Mutational analysis of a minibinder against an Actinomycetota STAS/SEC14 domain-containing protein

A surface that mixes arginines with exposed hydrophobic side chains poses a difficult chemical problem: a binder must cover the nonpolar patches without burying charges that have no partner. The site studied here, on a STAS/SEC14 domain-containing protein from Actinomycetota, was of this kind. All structures were modeled, and every effect on binding is a prediction drawn from them rather than a measurement.

Target sequence: MFDSINLRDEPVPDLLVVVRLGSNTLLDEHLAKSTAECHARWGIWGFSVLEVPGGDFDALARLRPIVTTRRRLLVAHGADLVASGFPLLPTLDGPHWTVTLAAPTVEVFAEVRSHFEGPIENPAWIGRPPPVA

Starting binder, 63 residues: QTLAERLERIAEFADEQEADMFFDRLLREFRRDRGLSDEEYDRVKREAYRKFMRVYSGDDDDD

This is the structural model for those sequences.
């Protein structure tokens, strides 16, 4: 069990681009689990995203190698999320942020998901190759 | 608790982005506690990450 959310002293940048790893990781079942765990740990309804520093997906993958294992990404602008009522918290360590929800309901899940674009092909993907044996 | 058992608990997180942060924290603690050289730490980290990333990349669809 981890006891600290570690809020960083970082304001939301004007041009914050965030990604959610995987093409189906914002479906209702995923968000229900994510928000429930976040709430149990920190008392907030939230889910994780990673900042794409300077729009550079290779830089993100160097910071967090897990990024290379996901072929597809969902992408959002932090400003759109904030303006739509989904504050972003600079949690744990960079480049990690938590997107926060007012409630863990399917209506709220659909709304927050609508601000994510994609899935896009992950430019930094080096995961499972589809070679012809 | 062993390193492997602690990593397995983290791998149960719904959010792989959050699990990655906790995984990194745990490995840094392990490096410190064991006094690992840079080479030993890199090897341990690569082996642990390979298993960890397989759990998450294998759990989600490709659509």
């Amino acid at each position: 069990m981890f006891d600290s959310i570690n809020l960083r002293d970082e304001p939301v940048p004007d041009l914050l681009v965030v990604v959610r790893l995987g093409s189906n990781t914002l479906l209702d079942e995923h968000l229900a689990k994510s928000t429930a765990e976040c709430h149990a740990r920190w008392g907030i309804w939230g889910f994780s995203v990673l900042e794409v520093p300077g729009g550079d997906f290779d830089a993100l993958a160097r910071l967090r190698p897990i990024v290379t294992t996901r072929r597809r990404l969902l992408v959002a602008h932090g400003a759109d999320l904030v303006a739509s009522g989904f504050p972003l918290l600079p949690t744990l360590d960079g480049p990690h942020w938590t997107v926060t929800l007012a409630a863990p309901t399917v209506e709220v899940f659909a709304e927050v998901r609508s601000h994510f674009e994609g899935p896009i092909e992950n430019p930094a993907w080096i995961g499972r190759p589809p070679p012809v044996a | 608790q062993t390193l492997a058992e602690r990593l397995e608990r983290i791998a149960e997180f719904a959010d792989e982005q959050e699990a990655d942060m906790f995984f990194d924290r745990l490995l840094r603690e392990f490096r410190r506690d064991r006094g690992l050289s840079d080479e030993e730490y890199d090897r341990v980290k690569r082996e642990a990450y390979r298993k960890f990333m397989r759990v998450y990349s294998g759990d989600d669809d490709d659509d």

The binder met the target mainly through its second helix and the loop before it, with further contacts from its third helix and acidic tail. Each mutant was compared with the parent sequence, meaning the best design up to that point. Below, target residues are always identified as such, and all others belong to the binder.

Against the target, I10M/F52S made for a much worse predicted binder. I10, in the first helix, had made no steady contact, whereas F52, in the third, had rested against target I66. The mutant had no reliable pose. Replacing a large ring with a small hydroxyl group may have uncovered that hydrophobic patch, although I10M could also have contributed.

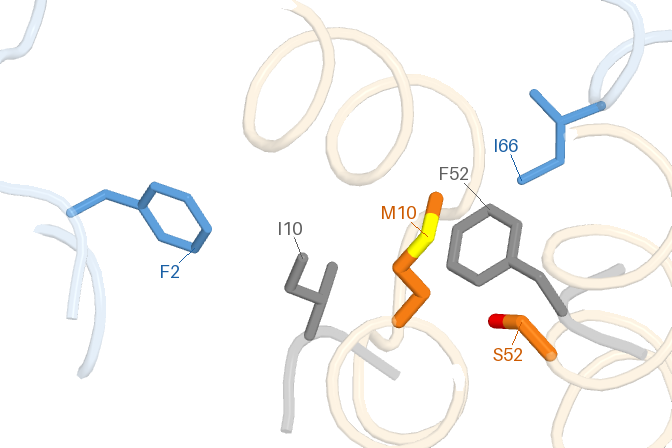
F52S and I10M overlaid on the parent pose near target F2 and I66, with old side chains gray, new ones orange and target residues blue. The close-ups each come from a single predicted structure, whose polar contacts are dashed; the text goes by what most predictions agree on, which may be fewer bonds.

With D15V/D24N/R28K/F52I, the binder was predicted to hold the target far more loosely. D15, in the loop, had formed a salt bridge with target R20 and hydrogen bonds with target S34 and S48, none of which a valine side chain can make. The second-helix residues D24 and R28 had paired with target R64 and D93, respectively. No dependable pose emerged, and the loss could not be assigned to one mutation.

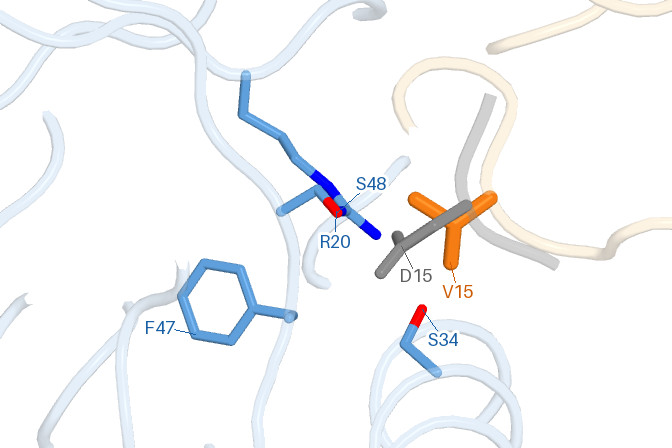
D15V overlaid on the parent pose beside target R20, S34, F47 and S48.

The D20K/R25Q mutant was expected to bind much less avidly than the parent sequence. In the second helix, D20 had paired with target R64 and lain against target I66, while R25 had touched target F2. The model could not place the mutant with confidence. Lysine would set a positive charge beside an arginine, a plausible source of repulsion.

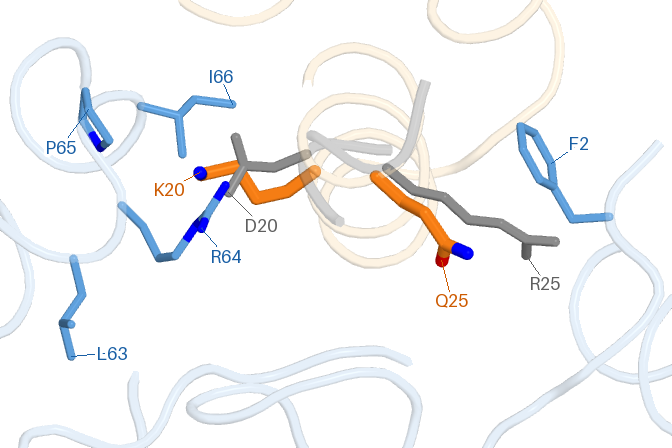
R25Q and D20K overlaid on the parent pose near target F2, R64 and I66.

D20N/F52W also gave a far weaker predicted binder, again without a trustworthy pose. Asparagine kept the size of D20 but not the charge that had paired with target R64, and tryptophan enlarged the ring beside target I66. Either lost attraction or crowding could have been responsible.

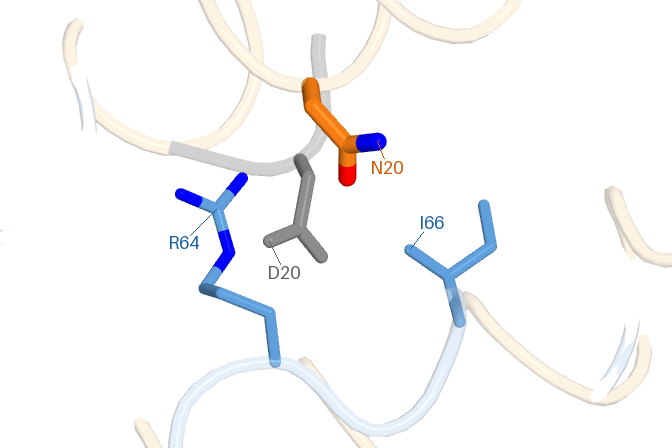
D20N with target R64 and I66.

For I10M/D61T, the computed binding was much looser. Neither original residue had steadily touched the target; M10 still did not, and T61, in the tail, only grazed target N24. Elsewhere, some packing was lost, including that of E16 on target I66, and some was gained. These contacts did not explain so large a decline.

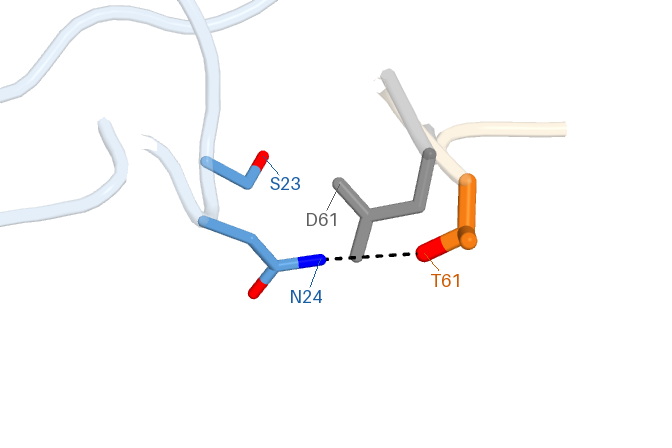
D61T with target S23 and N24.

The E16G/R25F/M53I/D61H mutant was predicted to bind far less avidly than its parent. E16, at the start of the second helix, had lain against target L21 and I66 and paired with target R70, and M53, in the third, had covered target I66 and T69. Glycine removes a side chain altogether and tends to destabilize helices, but with several mutations and no credible pose, the cause remained uncertain.

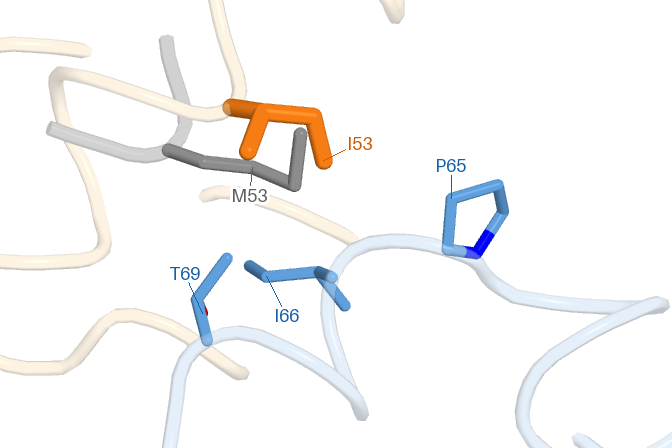
M53I with target P65, I66 and T69.

F13I/K45Y/Y49F/V55A made for a better predicted binder and became the parent sequence. In the third helix, Y49 had only brushed target R64, whereas F49 nestled against target P65, I66, T69 and P129. Removing the hydroxyl probably suited this largely nonpolar patch, though the mutation was not tested alone. Loop residue 13 moved from target R41 to target E37, Y45 made glancing contacts with target R64 and P65, and position 55 stayed clear of the target.

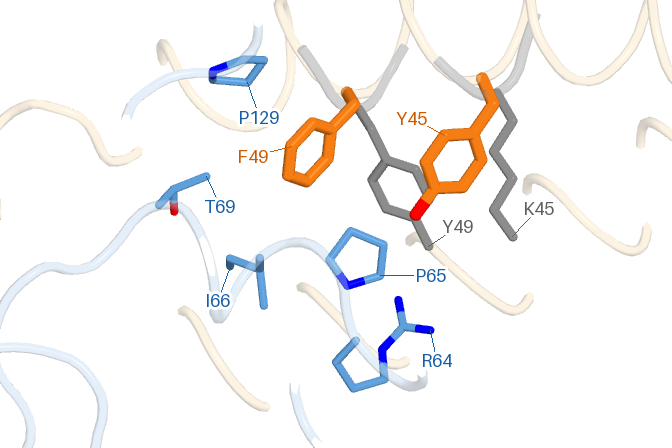
Y49F and K45Y with target R64, P65, I66, T69 and P129.

With Q17R/D24N/R25M/R50L, modeled binding became far looser, and no reliable pose remained. In the parent, Q17 of the second helix hydrogen-bonded to the backbone of target V19, L21 and S48. Arginine there would bring bulk and a like charge close to target R20. The mutant also gave up the charges that paired D24 with target R64 and R25 with target D93.

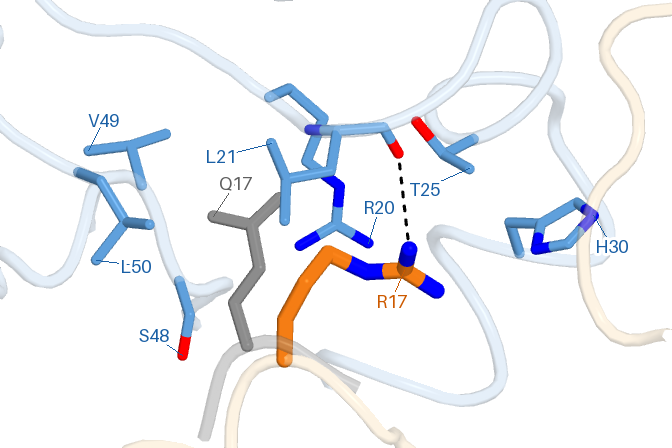
Q17R with target R20, L21, S48, V49 and L50.

The I13H/D62Y mutant was expected to bind much less avidly than the parent sequence. I13 had rested on target E37, which histidine scarcely reached, and tyrosine lost the faint contacts of tail residue D62 with target R71 and R72. The pose shifted, and D15 lost its backbone hydrogen bond to target E37. The effect may therefore have come through the placement of the whole binder.

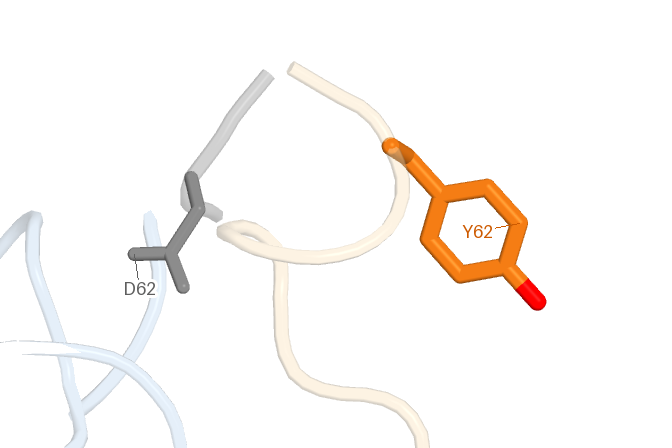
D62Y, with the parent binder overlaid on the mutant pose and no target residue near enough to be drawn.

I13V/R25K yielded a worse predicted binder. The smaller valine only skimmed target E37 and R41. R25 had lain against target M1 and F2 and formed a salt bridge with target D93, but lysine made no steady contact. Positive charge alone thus seemed insufficient, perhaps because it lacked the reach and flat guanidinium group of arginine.

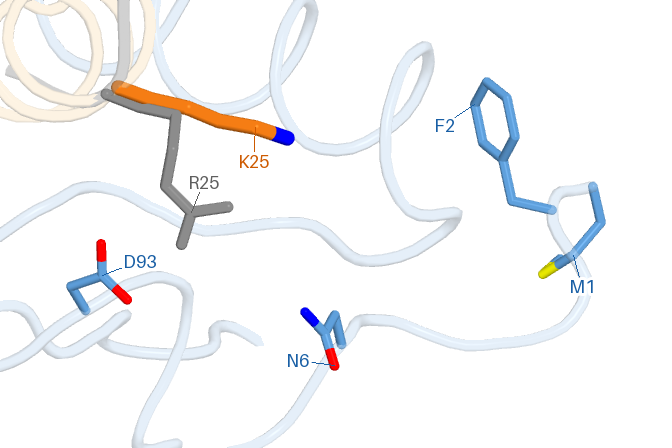
R25K with target M1, F2 and D93.

With F22L/R46S, the binder was predicted to hold the target about as tightly as its parent, which was retained. F22, in the second helix, had contacted target M1, F2 and W42, while leucine lightly touched target R41 and L92. Position 46 made no steady contact in either form. New packing elsewhere, such as Q17 on target L50, may have offset the loss of the ring.

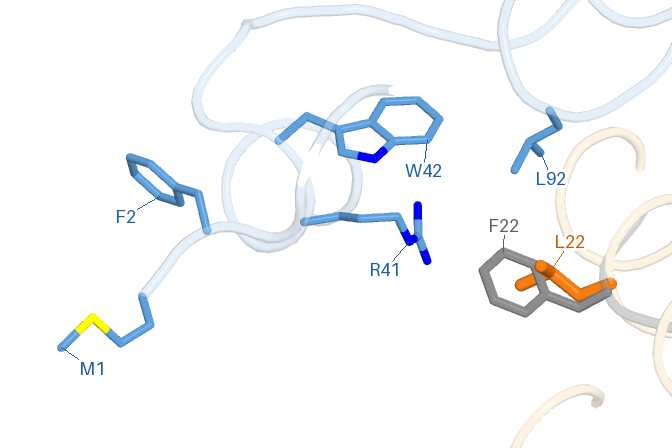
F22L with target M1, F2, R41, W42 and L92.

The E16D/R25N mutant was expected to bind far less avidly. The shorter aspartate kept the salt bridge to target R70 but no longer packed against target I66. Asparagine still touched target F2 but lost target M1 and the pairing with target D93. Keeping the charge at position 16 was apparently not enough to compensate.

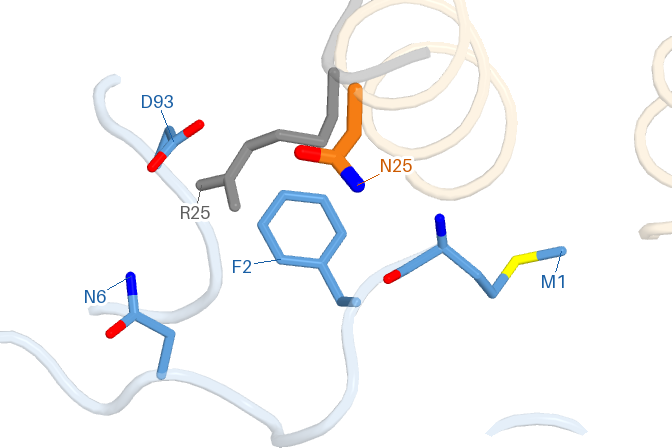
R25N with target M1, F2 and D93.

Against the target, Q17R/E18A/D20E/F22V made for a much poorer predicted binder, with no dependable pose. Arginine again replaced the glutamine near target R20, and alanine removed the groups by which E18 had paired with target R41 and hydrogen-bonded to target W42. D20E kept its charge but lengthened the side chain, and F22V removed a ring. Any of these second-helix changes could have mattered.

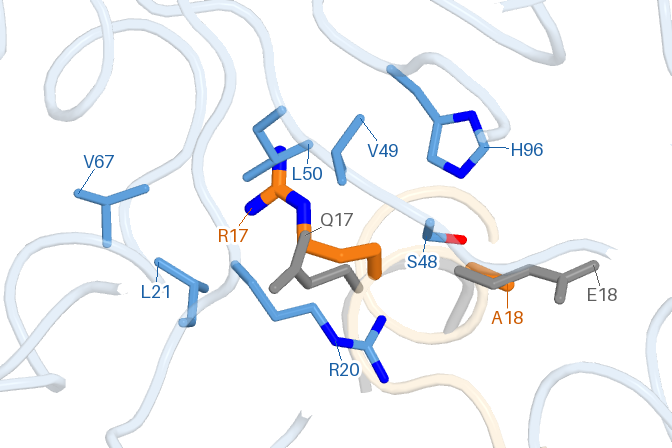
Q17R and E18A overlaid on the parent pose near target R20, L21, S48, L50 and H96.

For D20R/R50A, the computed binding was looser. The salt bridge to target R64 disappeared, and in a shifted pose the new arginine hydrogen-bonded to target T69 and the backbone of target I66. It also lay near the like charge of target R70, which probably offset those bonds. A50, in the third helix, lost the contact R50 had made with target V132.

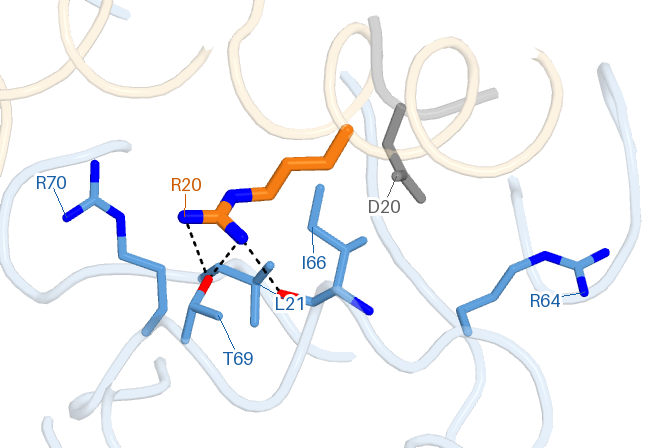
D20R with target R64, I66, T69 and R70.

The Q17D/R46Q/D59F/D61T mutant was predicted to bind much less avidly than the parent sequence and could not be placed reliably. Aspartate may have been too short to reach the target backbone as Q17 had. The mutant also lost acidic side chains at D59, which had brushed target H30 and R70, and at D61, which had rested on target G22 and S23.

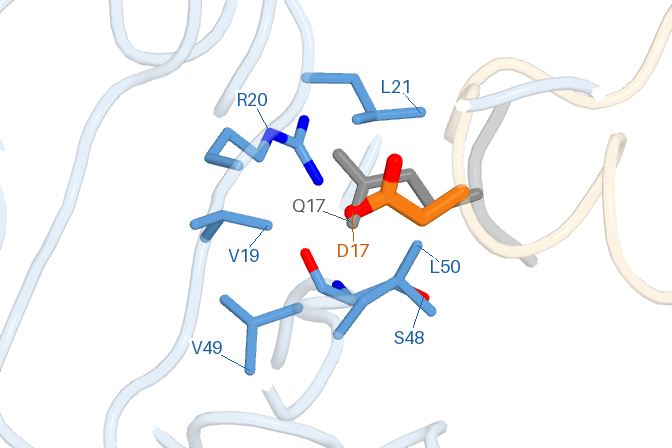
Q17D with target V19, R20, L21 and S48.

D20V/F52K produced a far worse predicted binder. Valine kept contact with target I66 but could not pair with target R64, while lysine lost the contact F52 had made with that same isoleucine. The pose shifted, and E16 also left target I66. Both the lost charge pair and the poorer hydrophobic cover were plausible causes.

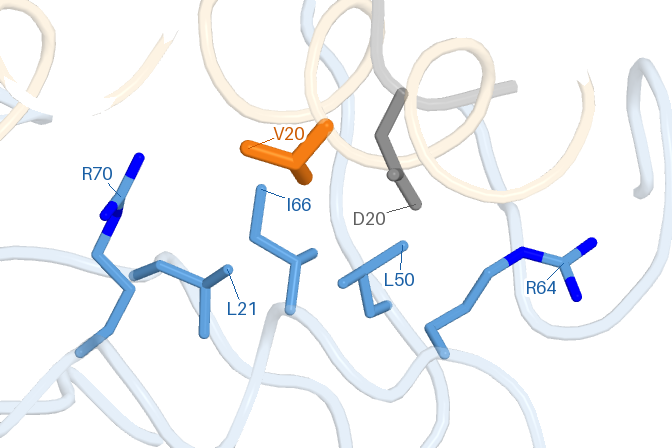
D20V with target L21, R64, I66 and R70.

With I13L/R25H, modeled binding was looser. Leucine preserved the packing on target E37, but histidine made only slight contact with target M1 and F2 and lost the salt bridge to target D93. Nearby, M21 lost contact with target F2 and R64. The pattern pointed toward position 25, without isolating it.

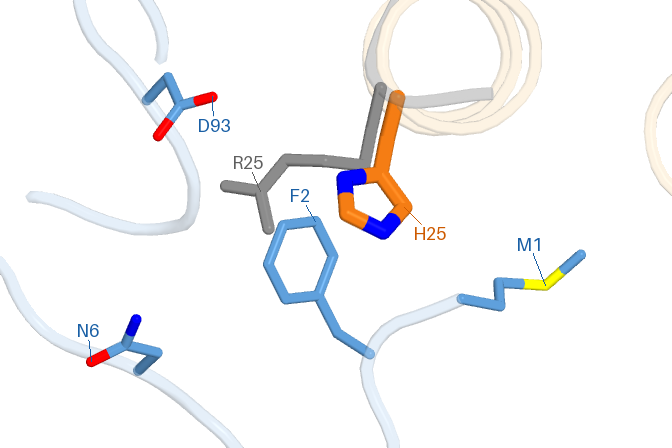
R25H with target M1, F2 and D93.

The E16I/M21I mutant was expected to bind more avidly than the parent sequence and replaced it. I16 gave up the salt bridge to target R70 but packed against that residue and target L21 and I66. Together with the glycine and aspartate mutants, this suggested that nonpolar bulk mattered more here than charge. I21, further along the helix, kept target L92, D93 and H96 but released target F2 and R64; its share of the gain was unknown.

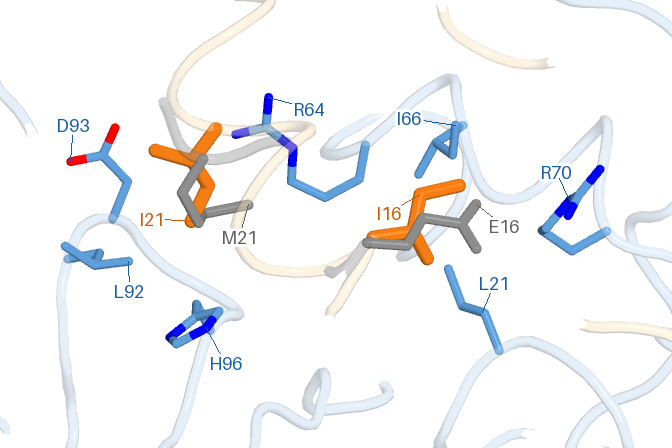
M21I and E16I with target L21, I66, R70, L92, D93 and H96.

E12Q/Q17E/D42R/M53V made for a better predicted binder and was carried forward. Q17 had been packed against target L21, S48 and L50. Glutamate kept these contacts and added packing on target V49, a salt bridge to target R20 and a hydrogen bond to the backbone of target L21. It plausibly combined the reach that aspartate lacked with a charge opposite to that of arginine, although it was not tested alone. V53 moved from target I66 and R70 to target T69, and F52 regained target I66. Q12 still only grazed target K33 and E37, and R42 made no steady contact.

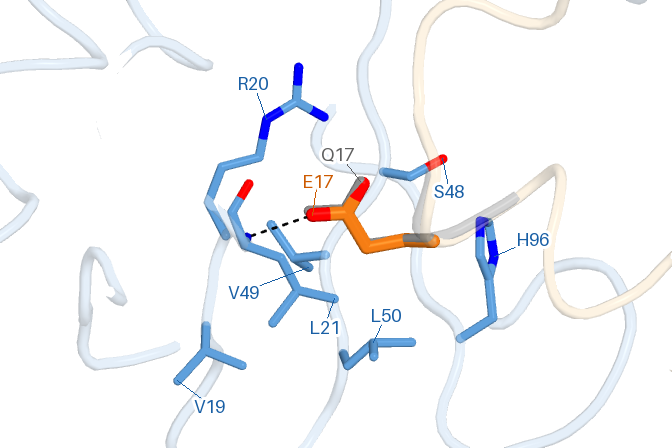
Q17E with target R20, L21, S48, V49 and L50.

This mutant was the best design overall, with a confidently modeled interface and far stronger predicted binding than the start. It carried E12Q/F13I/E16I/Q17E/M21I/D42R/K45Y/Y49F/M53V/V55A.

Final sequence: QTLAERLERIAQIADIEEADIFFDRLLREFRRDRGLSDEEYRRVYREAFRKFVRAYSGDDDDD

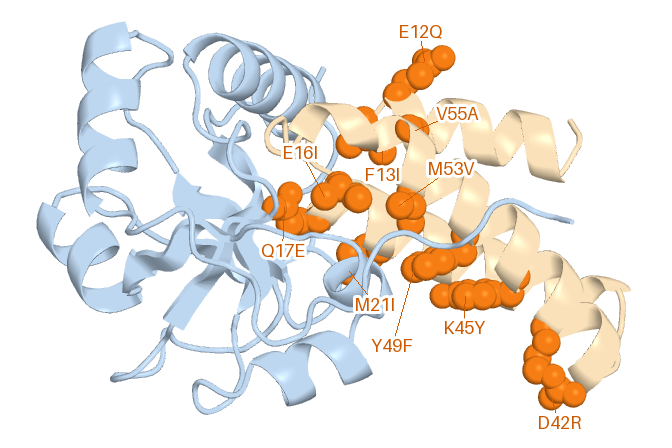
The final complex, with the target pale blue, the binder pale orange and side chains that differ from the start as orange spheres.

Because mutations were always combined, the preferences of single positions remain inferences. The predictions favored carboxylates facing the target's arginines: D15 and E17 at target R20, E18 at target R41, and D20 and D24 at target R64. They also favored arginine at position 25, opposite target D93. Every mutant that replaced D20 or R25 fared worse, even when the charge was conserved.

Between these charges, the predictions favored nonpolar side chains: I16 against target L21 and I66, I21 against target L92 and H96, and F49, F52 and V53 over target P65, I66 and T69. The tail added hydrogen bonds to target S23 and N24, and position 22 appeared to tolerate leucine. The changes to avoid, on this evidence, were positive charges at positions 17 and 20, shortened side chains at 16 and 17, and replacement of F52. The modeled site preferred a binder that covered its hydrophobic patches and met the surrounding arginines with acids of suitable length.